Substitutions in a minibinder for an SRPBCC domain-containing protein from Paracoccaceae

Target sequence: MTRNGITRSVRVPLAPGAAFDLFADGFDRWWPKEHCFCGEAALDRVFIDLEAMTWGEVTRDGHTALWGSILAAQKPDRLELGWQMDPRVSPWIPDPIAARASIVDLRFMPEPEGTLVTLRHHGFDRHGEGAEIMASVIVGLDRWAEWLADFATLAAGQEGPQD

Starting binder, 63 residues: SEEEQSRENIALIKELLKELEEYSDELEEKAASGAMTEEEAAAALKAMQKKIRGLLKDLLRMD

Predicted complex (target, then binder):
Amino acid sequence: MTRNGITRSVRVPLAPGAAFDLFADGFDRWWPKEHCFCGEAALDRVFIDLEAMTWGEVTRDGHTALWGSILAAQKPDRLELGWQMDPRVSPWIPDPIAARASIVDLRFMPEPEGTLVTLRHHGFDRHGEGAEIMASVIVGLDRWAEWLADFATLAAGQEGPQD
Amino acid sequence: SEEEQSRENIALIKELLKELEEYSDELEEKAASGAMTEEEAAAALKAMQKKIRGLLKDLLRMD
Repeated sequence: MTRNGITRSVRVPLAPGAAFDLFADGFDRWWPKEHCFCGEAALDRVFIDLEAMTWGEVTRDGHTALWGSILAAQKPDRLELGWQMDPRVSPWIPDPIAARASIVDLRFMPEPEGTLVTLRHHGFDRHGEGAEIMASVIVGLDRWAEWLADFATLAAGQEGPQD
Repeated sequence: SEEEQSRENIALIKELLKELEEYSDELEEKAASGAMTEEEAAAALKAMQKKIRGLLKDLLRMD
């Protein structure tokens, strides 16, 4: 029953390069803070680090927890992230084994008035035991729809400083 | 223990996700039969998803 993938898209009024940069460099500005291993109160920031090819979180006391590796970064077209978390425990924790990561694949497609940003989260079976739980949570709760809506709101630029 | 609590939490997560799946199937059936419009079924599913996200918030953290 549980699908091995979900696809969601948003349109943003930015050229593909700007959309890519806002997604990656601006990650801390749009990601909802409660969605982290350490909990919102302990969280300093989240990041997508294209130099280190990792993404994750940093706590206020300086500890880093990785959410996974960046599997591909081909600006402005493509960003591919490993979702490297262990669904066999609660709450979820970082998974030290990269081969078990599911894949979050971002495509930035130019359109006449901006960019169509398409996200596909797939490869849940790679998690092994617990893969069905991970897939049921991500697909069944449809959290990427909400998270991409937060990104699109930031991209619209309506409440921030002059951009 | 922490391990025992984790097993109990996983069981609860599975039960809630099973309930969501069963509800989703029920809504799909009602929409297909005409007992509910597709728009009504989608709205009902979204409301249940939101309820279950609230219940799972501290059990998953990275959902």

The site spans a helical stretch of the target from Glu132 to Trp147 and loops around Cys36 and Ser90. The binder meets it with two helices and a C-terminal loop. All structures and binding outcomes here are computed, not measured.

1. Do K14R and L17M make this a better binder? Result: Yes, by prediction, and both are carried forward. In the first helix, Arg14 rests on target Ile133 as lysine does. Met17 keeps leucine's contacts with target Ser136 and Val137 and also reaches Gly140 and Leu141. Its longer, flexible chain may explain the gain, though neither substitution is isolated.

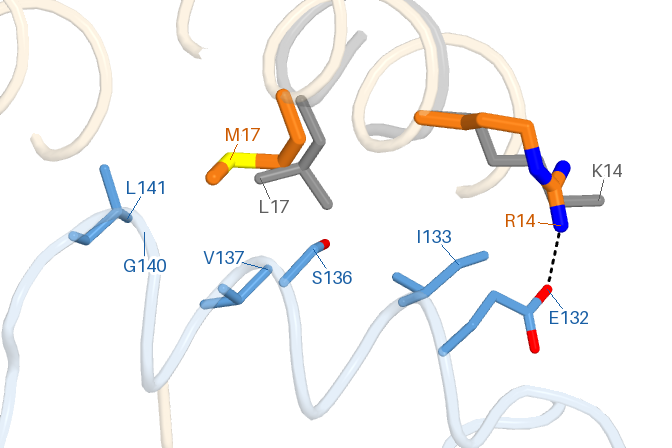
K14R and L17M near target Ile133, Ser136, Val137, Gly140 and Leu141, with old side chains gray, new ones orange and target residues blue. The close-ups each come from a single predicted structure, whose polar contacts are dashed; some don't hold up in repeat predictions, and the text doesn't count them.

2. What effect does D63V have on affinity for the target? Result: Predicted affinity increases, and Val63 is kept. Both residues at the binder's C-terminus touch target Trp92 and hydrogen-bond to Arg143 through their backbone, but valine adds Val137 and Trp147. These nonpolar neighbours probably suit it better than a charged side chain.

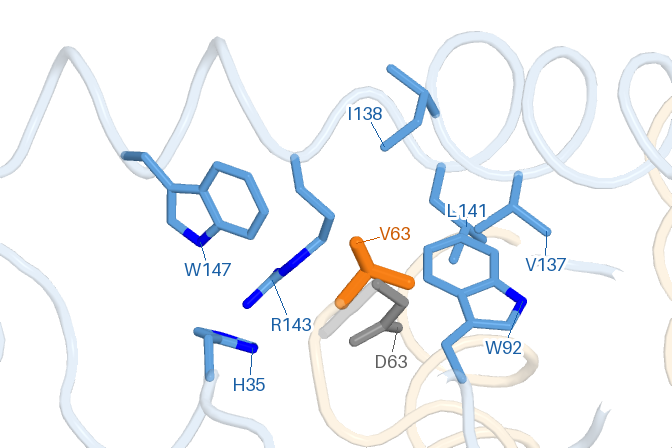
D63V with target Trp92, Val137, Arg143 and Trp147.

3. Is the E21Q, V63Y variant an improvement over the best design so far? Result: No, it is a predicted step backward. Gln21, in the first helix, loses glutamate's salt bridge to target Arg3, while Tyr63 trades target Trp147 for Leu141. Either the missing charge or the bulky ring could be responsible.

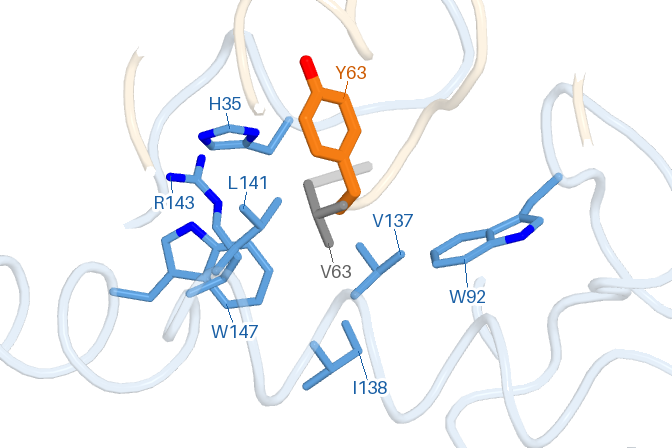
V63Y with target Trp92, Val137, Leu141 and Trp147.

4. How do M17S and E21Q alter recognition of the target? Result: Modelled recognition worsens. Ser17 only grazes target Ser136 and Val137 and no longer reaches Gly140 or Leu141. Gln21 exchanges the salt bridge to target Arg3 for hydrogen bonds to Met1 and Thr2. Lost packing is a plausible cause, but the two effects cannot be separated.

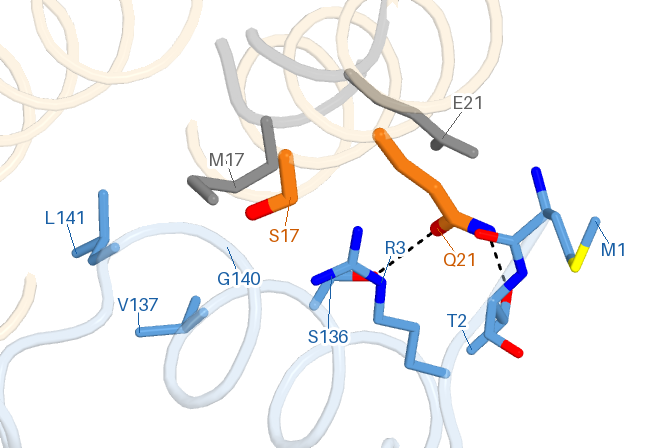
M17S and E21Q with target Met1, Thr2, Arg3, Ser136 and Val137.

5. Is binding preserved in the I10E variant? Result: No, predicted binding is reduced. From the first helix, Ile10 spans target Val89, Ser90 and Ile133, whereas glutamate holds only Ile133. A carboxylate is probably ill suited to this largely nonpolar patch.

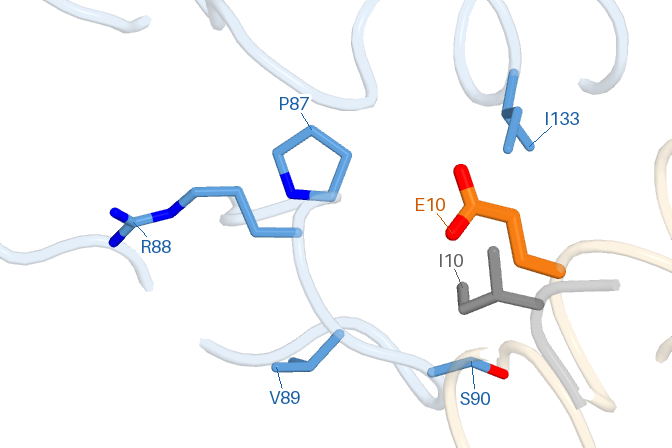
I10E with target Val89, Ser90 and Ile133.

6. Does the I10V, L20D variant enhance binding? Result: No, computed binding is about the same, and neither substitution is kept. Val10 retains only target Val89, and Asp20, further along the helix, scarcely meets target Gly140, where leucine packs. The contacts do not explain why these losses are tolerated.

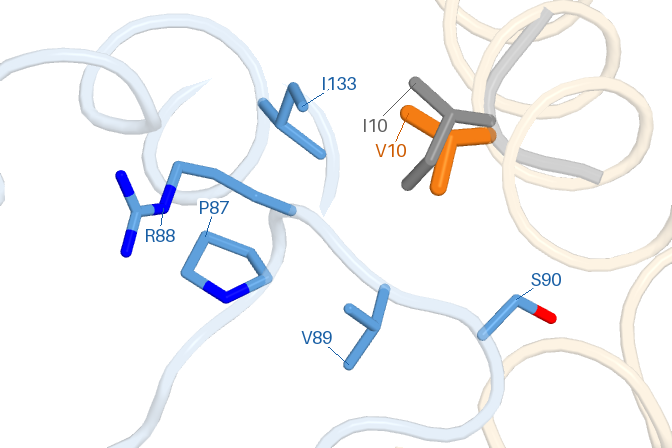
I10V with target Val89, Ser90 and Ile133.

7. Does M17Y make this a better binder? Result: No, a far worse one by prediction. Tyrosine touches the same target residues as methionine, Ser136, Val137, Gly140 and Leu141, so those contacts do not explain the drop. A rigid ring may fit poorly where a flexible chain can adapt.

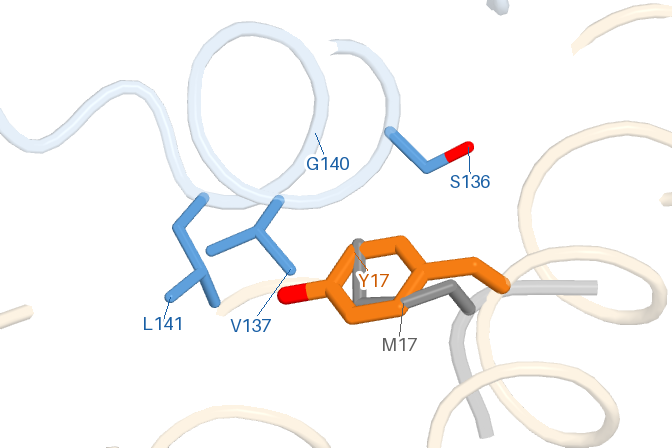
M17Y with target Ser136, Val137, Gly140 and Leu141.

8. What effect does L60P have on affinity? Result: Predicted affinity decreases. In the binder's terminal loop, Leu60 lies against target Trp92 and Val137, but proline touches Pro91 instead. Binder Leu59 also loses its backbone hydrogen bond to target Ser90, and Val63 leaves target Trp92. Proline's constrained backbone probably reshapes the loop.

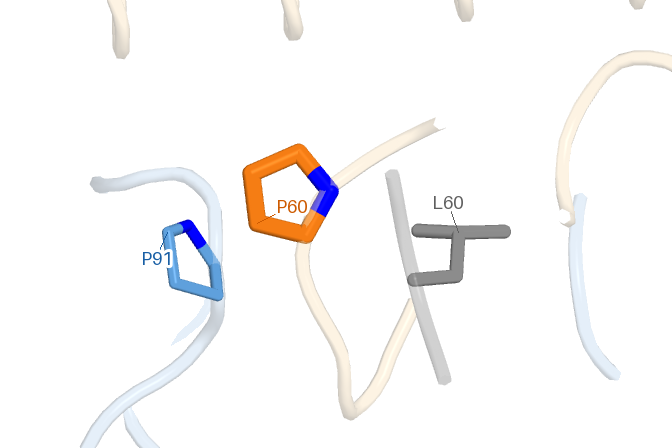
L60P beside target Pro91, with the old binder superimposed on the new pose.

9. Is the L20D, E21D variant an improvement over the best design so far? Result: No, the model puts it a step behind. Neither aspartate holds a steady contact, so the packing on target Gly140 and the salt bridge to Arg3 both go. L20D is tolerated alongside I10V, which hints that shortening Glu21 contributes, without proving it.

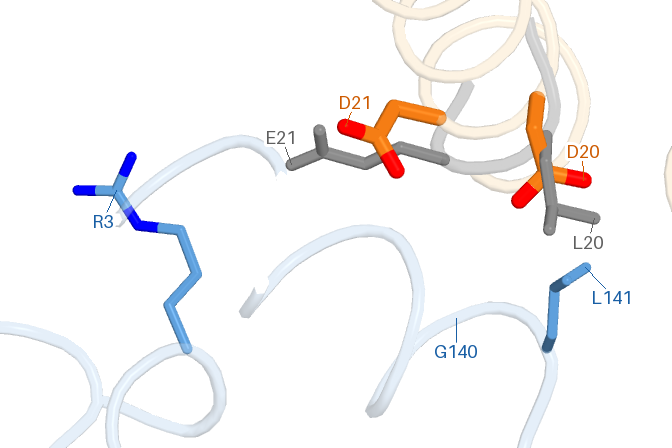
L20D and E21D with target Arg3, Gly140 and Leu141.

10. How does L59A alter recognition of the target? Result: Predicted recognition improves, and Ala59 is carried forward. At the end of the second helix, either residue bonds to target Ser90 through its backbone. Nearby, binder Arg61 gains packing on target Cys36, and Val63 gains a backbone hydrogen bond to target His35, which binder Met62 stops touching. The smaller side chain may let the loop settle more favorably.

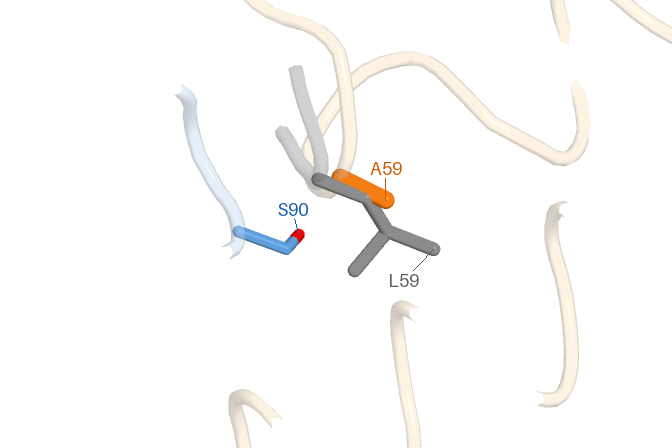
L59A with target Ser90.

11. Is binding preserved in the S6Y, M17L variant? Result: No, predicted binding is greatly reduced. Early in the first helix, Tyr6 replaces serine's hydrogen bond to the target's Ser90 backbone with one to Pro87 and covers Arg88, Val89 and Ser90. Binder Ile10 loses those same three residues, suggesting that the ring displaces it. Leu17 also gives up target Gly140, so the blame may be shared.

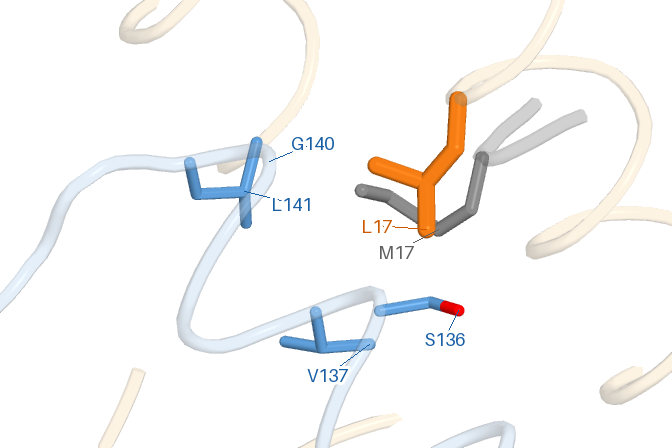
M17L with target Ser136, Val137, Gly140 and Leu141.

12. Does the I13P, D58E variant enhance binding? Result: No, it sharply reduces predicted binding. Ile13 only brushes target Ser90, Ile133 and Val137, and proline packs on Ile133. Glu58, in the second helix, loses aspartate's faint contact with target Pro91. Binder Asn9 and Ile10 both let go of target Ser90, consistent with proline distorting the first helix, though it is not tested alone.

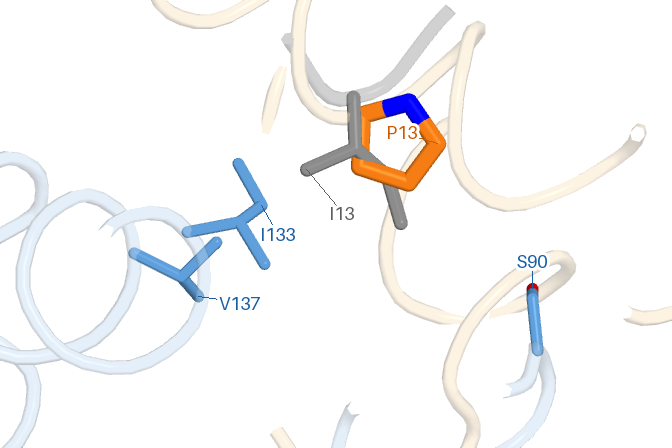
I13P with target Ser90, Ile133 and Val137.

13. Does E21R make this a better binder? Result: No, it is predicted to be much the same and is not kept. In the best design so far, Glu21 no longer pairs with target Arg3 and only skims Met1, as does arginine. Such a peripheral position could explain why reversing the charge matters little here.

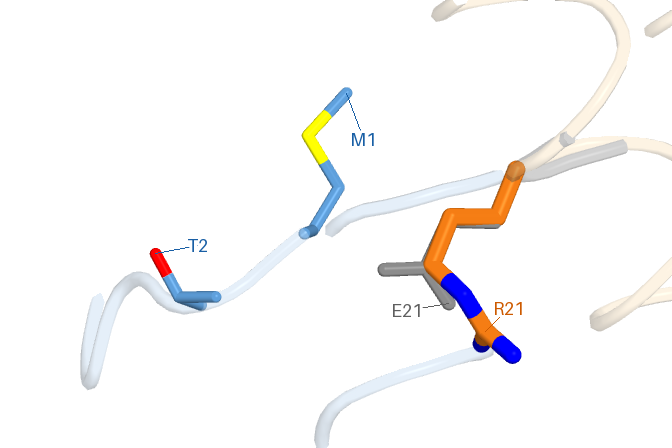
E21R with target Met1 and Thr2.

14. What effect does R14S have on affinity? Result: There is no discernible effect on computed affinity, so Arg14 stays. Arginine now forms a salt bridge with target Glu132 besides packing on Ile133. Serine loses the bridge and most of the packing, which suggests that neither is essential.

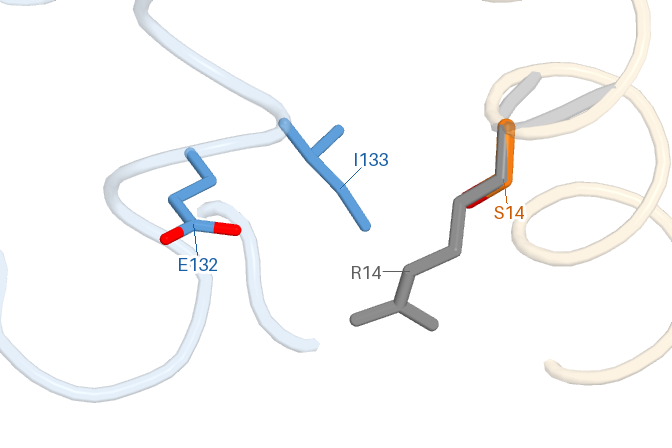
R14S with target Glu132 and Ile133.

15. Is the V63S variant an improvement over the best design so far? Result: No, it is a step backward in the prediction. Serine keeps target Trp92 and the backbone bond to Arg143, but loses the bond to His35 and the packing on Val137 and Arg143. Binder Ile10 sheds contacts too. As with aspartate, a polar side chain seems to serve this spot less well than valine.

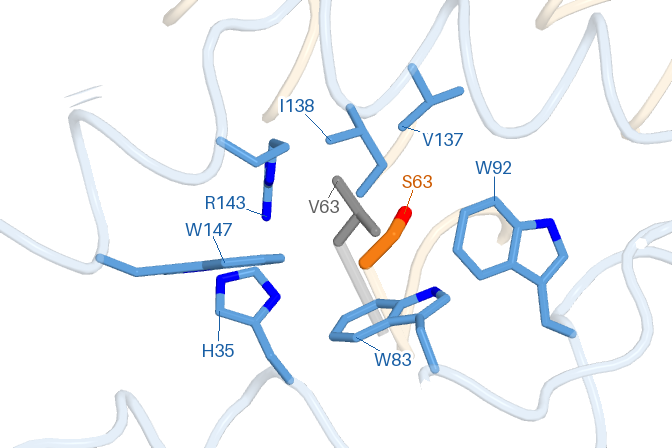
V63S with target His35, Trp92, Val137 and Arg143.

16. How do R14E and R53A alter recognition of the target? Result: Modelled recognition is essentially unchanged, and neither is kept. Glu14 still touches target Ile133 but cannot pair with Glu132. In the second helix, Ala53 retains packing on target Leu141 while losing arginine's hydrogen bond to that backbone and its salt bridge to Glu146. Removing a positive charge near target Arg143 may offset these losses.

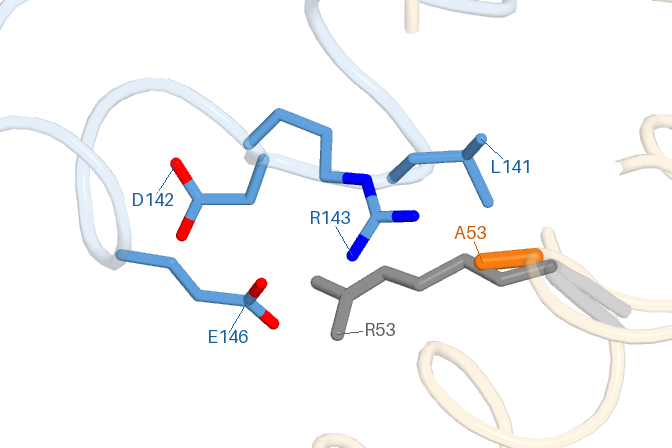
R53A with target Leu141, Arg143 and Glu146.

17. Is binding preserved in the I10Y variant? Result: No, it is expected to weaken. Tyrosine keeps target Val89, Ser90 and Ile133, trades Arg88 for Pro87, and adds hydrogen bonds to Trp92 and the Pro87 and Val89 backbones. However, binder Arg14, Met17 and Val63 lose their links to target Glu132, Ser136 and His35, respectively. Making room for the ring may cost more than the new bonds return.

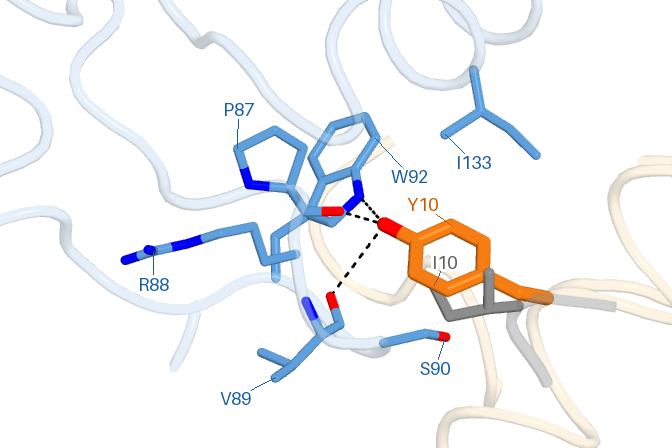
I10Y with target Pro87, Val89, Ser90, Trp92 and Ile133.

18. Does the S6D variant enhance binding? Result: No, predicted binding is effectively unaltered, and Ser6 stays. Aspartate loses serine's hydrogen bond to the target's Ser90 backbone and sits just within reach of that residue. The bond appears dispensable when the replacement is small.

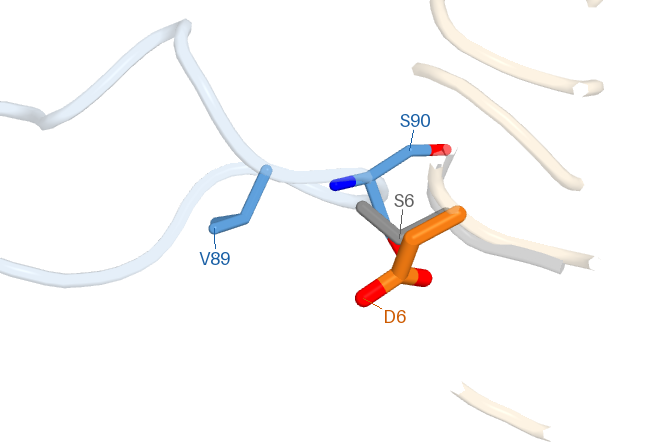
S6D with target Val89 and Ser90.

19. Do S6L and V63L make this a better binder? Result: No, a much worse one in the model. Leu6 trades serine's hydrogen bond for packing on target Val89 and Ser90, while binder Ile10 loses both and Arg88, echoing the Tyr6 variant. Leu63 keeps valine's backbone bonds and reaches target Ile138 and Trp147, but no longer packs on Arg143. Crowding at either position could be responsible.

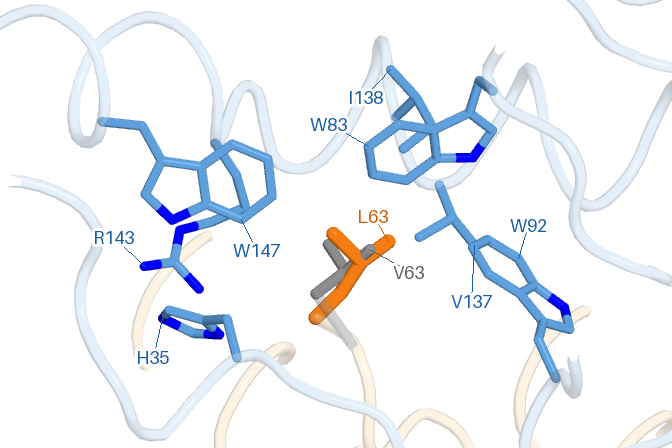
V63L with target His35, Trp92, Val137, Ile138, Arg143 and Trp147.

The best design overall comes from trial 10 and carries K14R, L17M, L59A and D63V. It is predicted to bind far better than the starting binder, and its modelled interface is a confident one.

Final sequence: SEEEQSRENIALIRELMKELEEYSDELEEKAASGAMTEEEAAAALKAMQKKIRGLLKDALRMV

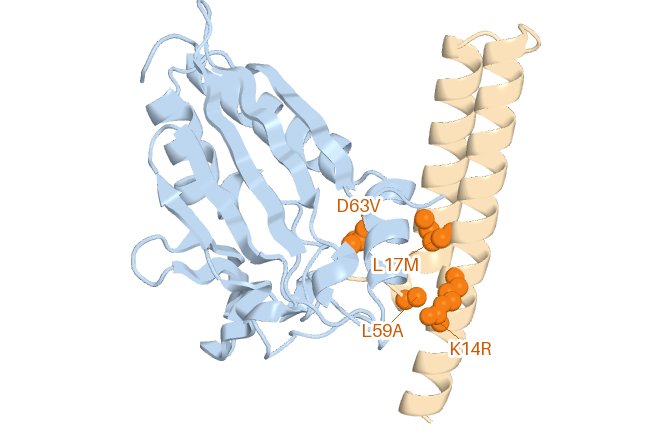
The whole final complex, with the target pale blue, the binder pale orange and side chains that differ from the start as orange spheres.

Against this target, the predictions favor nonpolar side chains of moderate size. In the binder's first helix, that means Ile10 between target Val89 and Ile133, and flexible Met17 along target Ser136 to Leu141. In the terminal loop, it means Leu60 and Val63 against target Trp92 and Val137, preceded by a small Ala59 whose backbone bonds to target Ser90. Binder Arg61 and Met62 also engage the target loop around Cys36, but are never varied. The salt bridges from binder positions 14 and 53 appear optional.

The predictions disfavor tyrosine at binder positions 10 and 17, glutamate at 10, aspartate or serine at 63, and proline at 60. Paired substitutions also caution, less conclusively, against bulky residues at 6 and 63, serine at 17, proline at 13, and glutamine or aspartate at 21. A larger side chain that gains contacts of its own can still lower predicted binding, particularly when other binder residues lose theirs.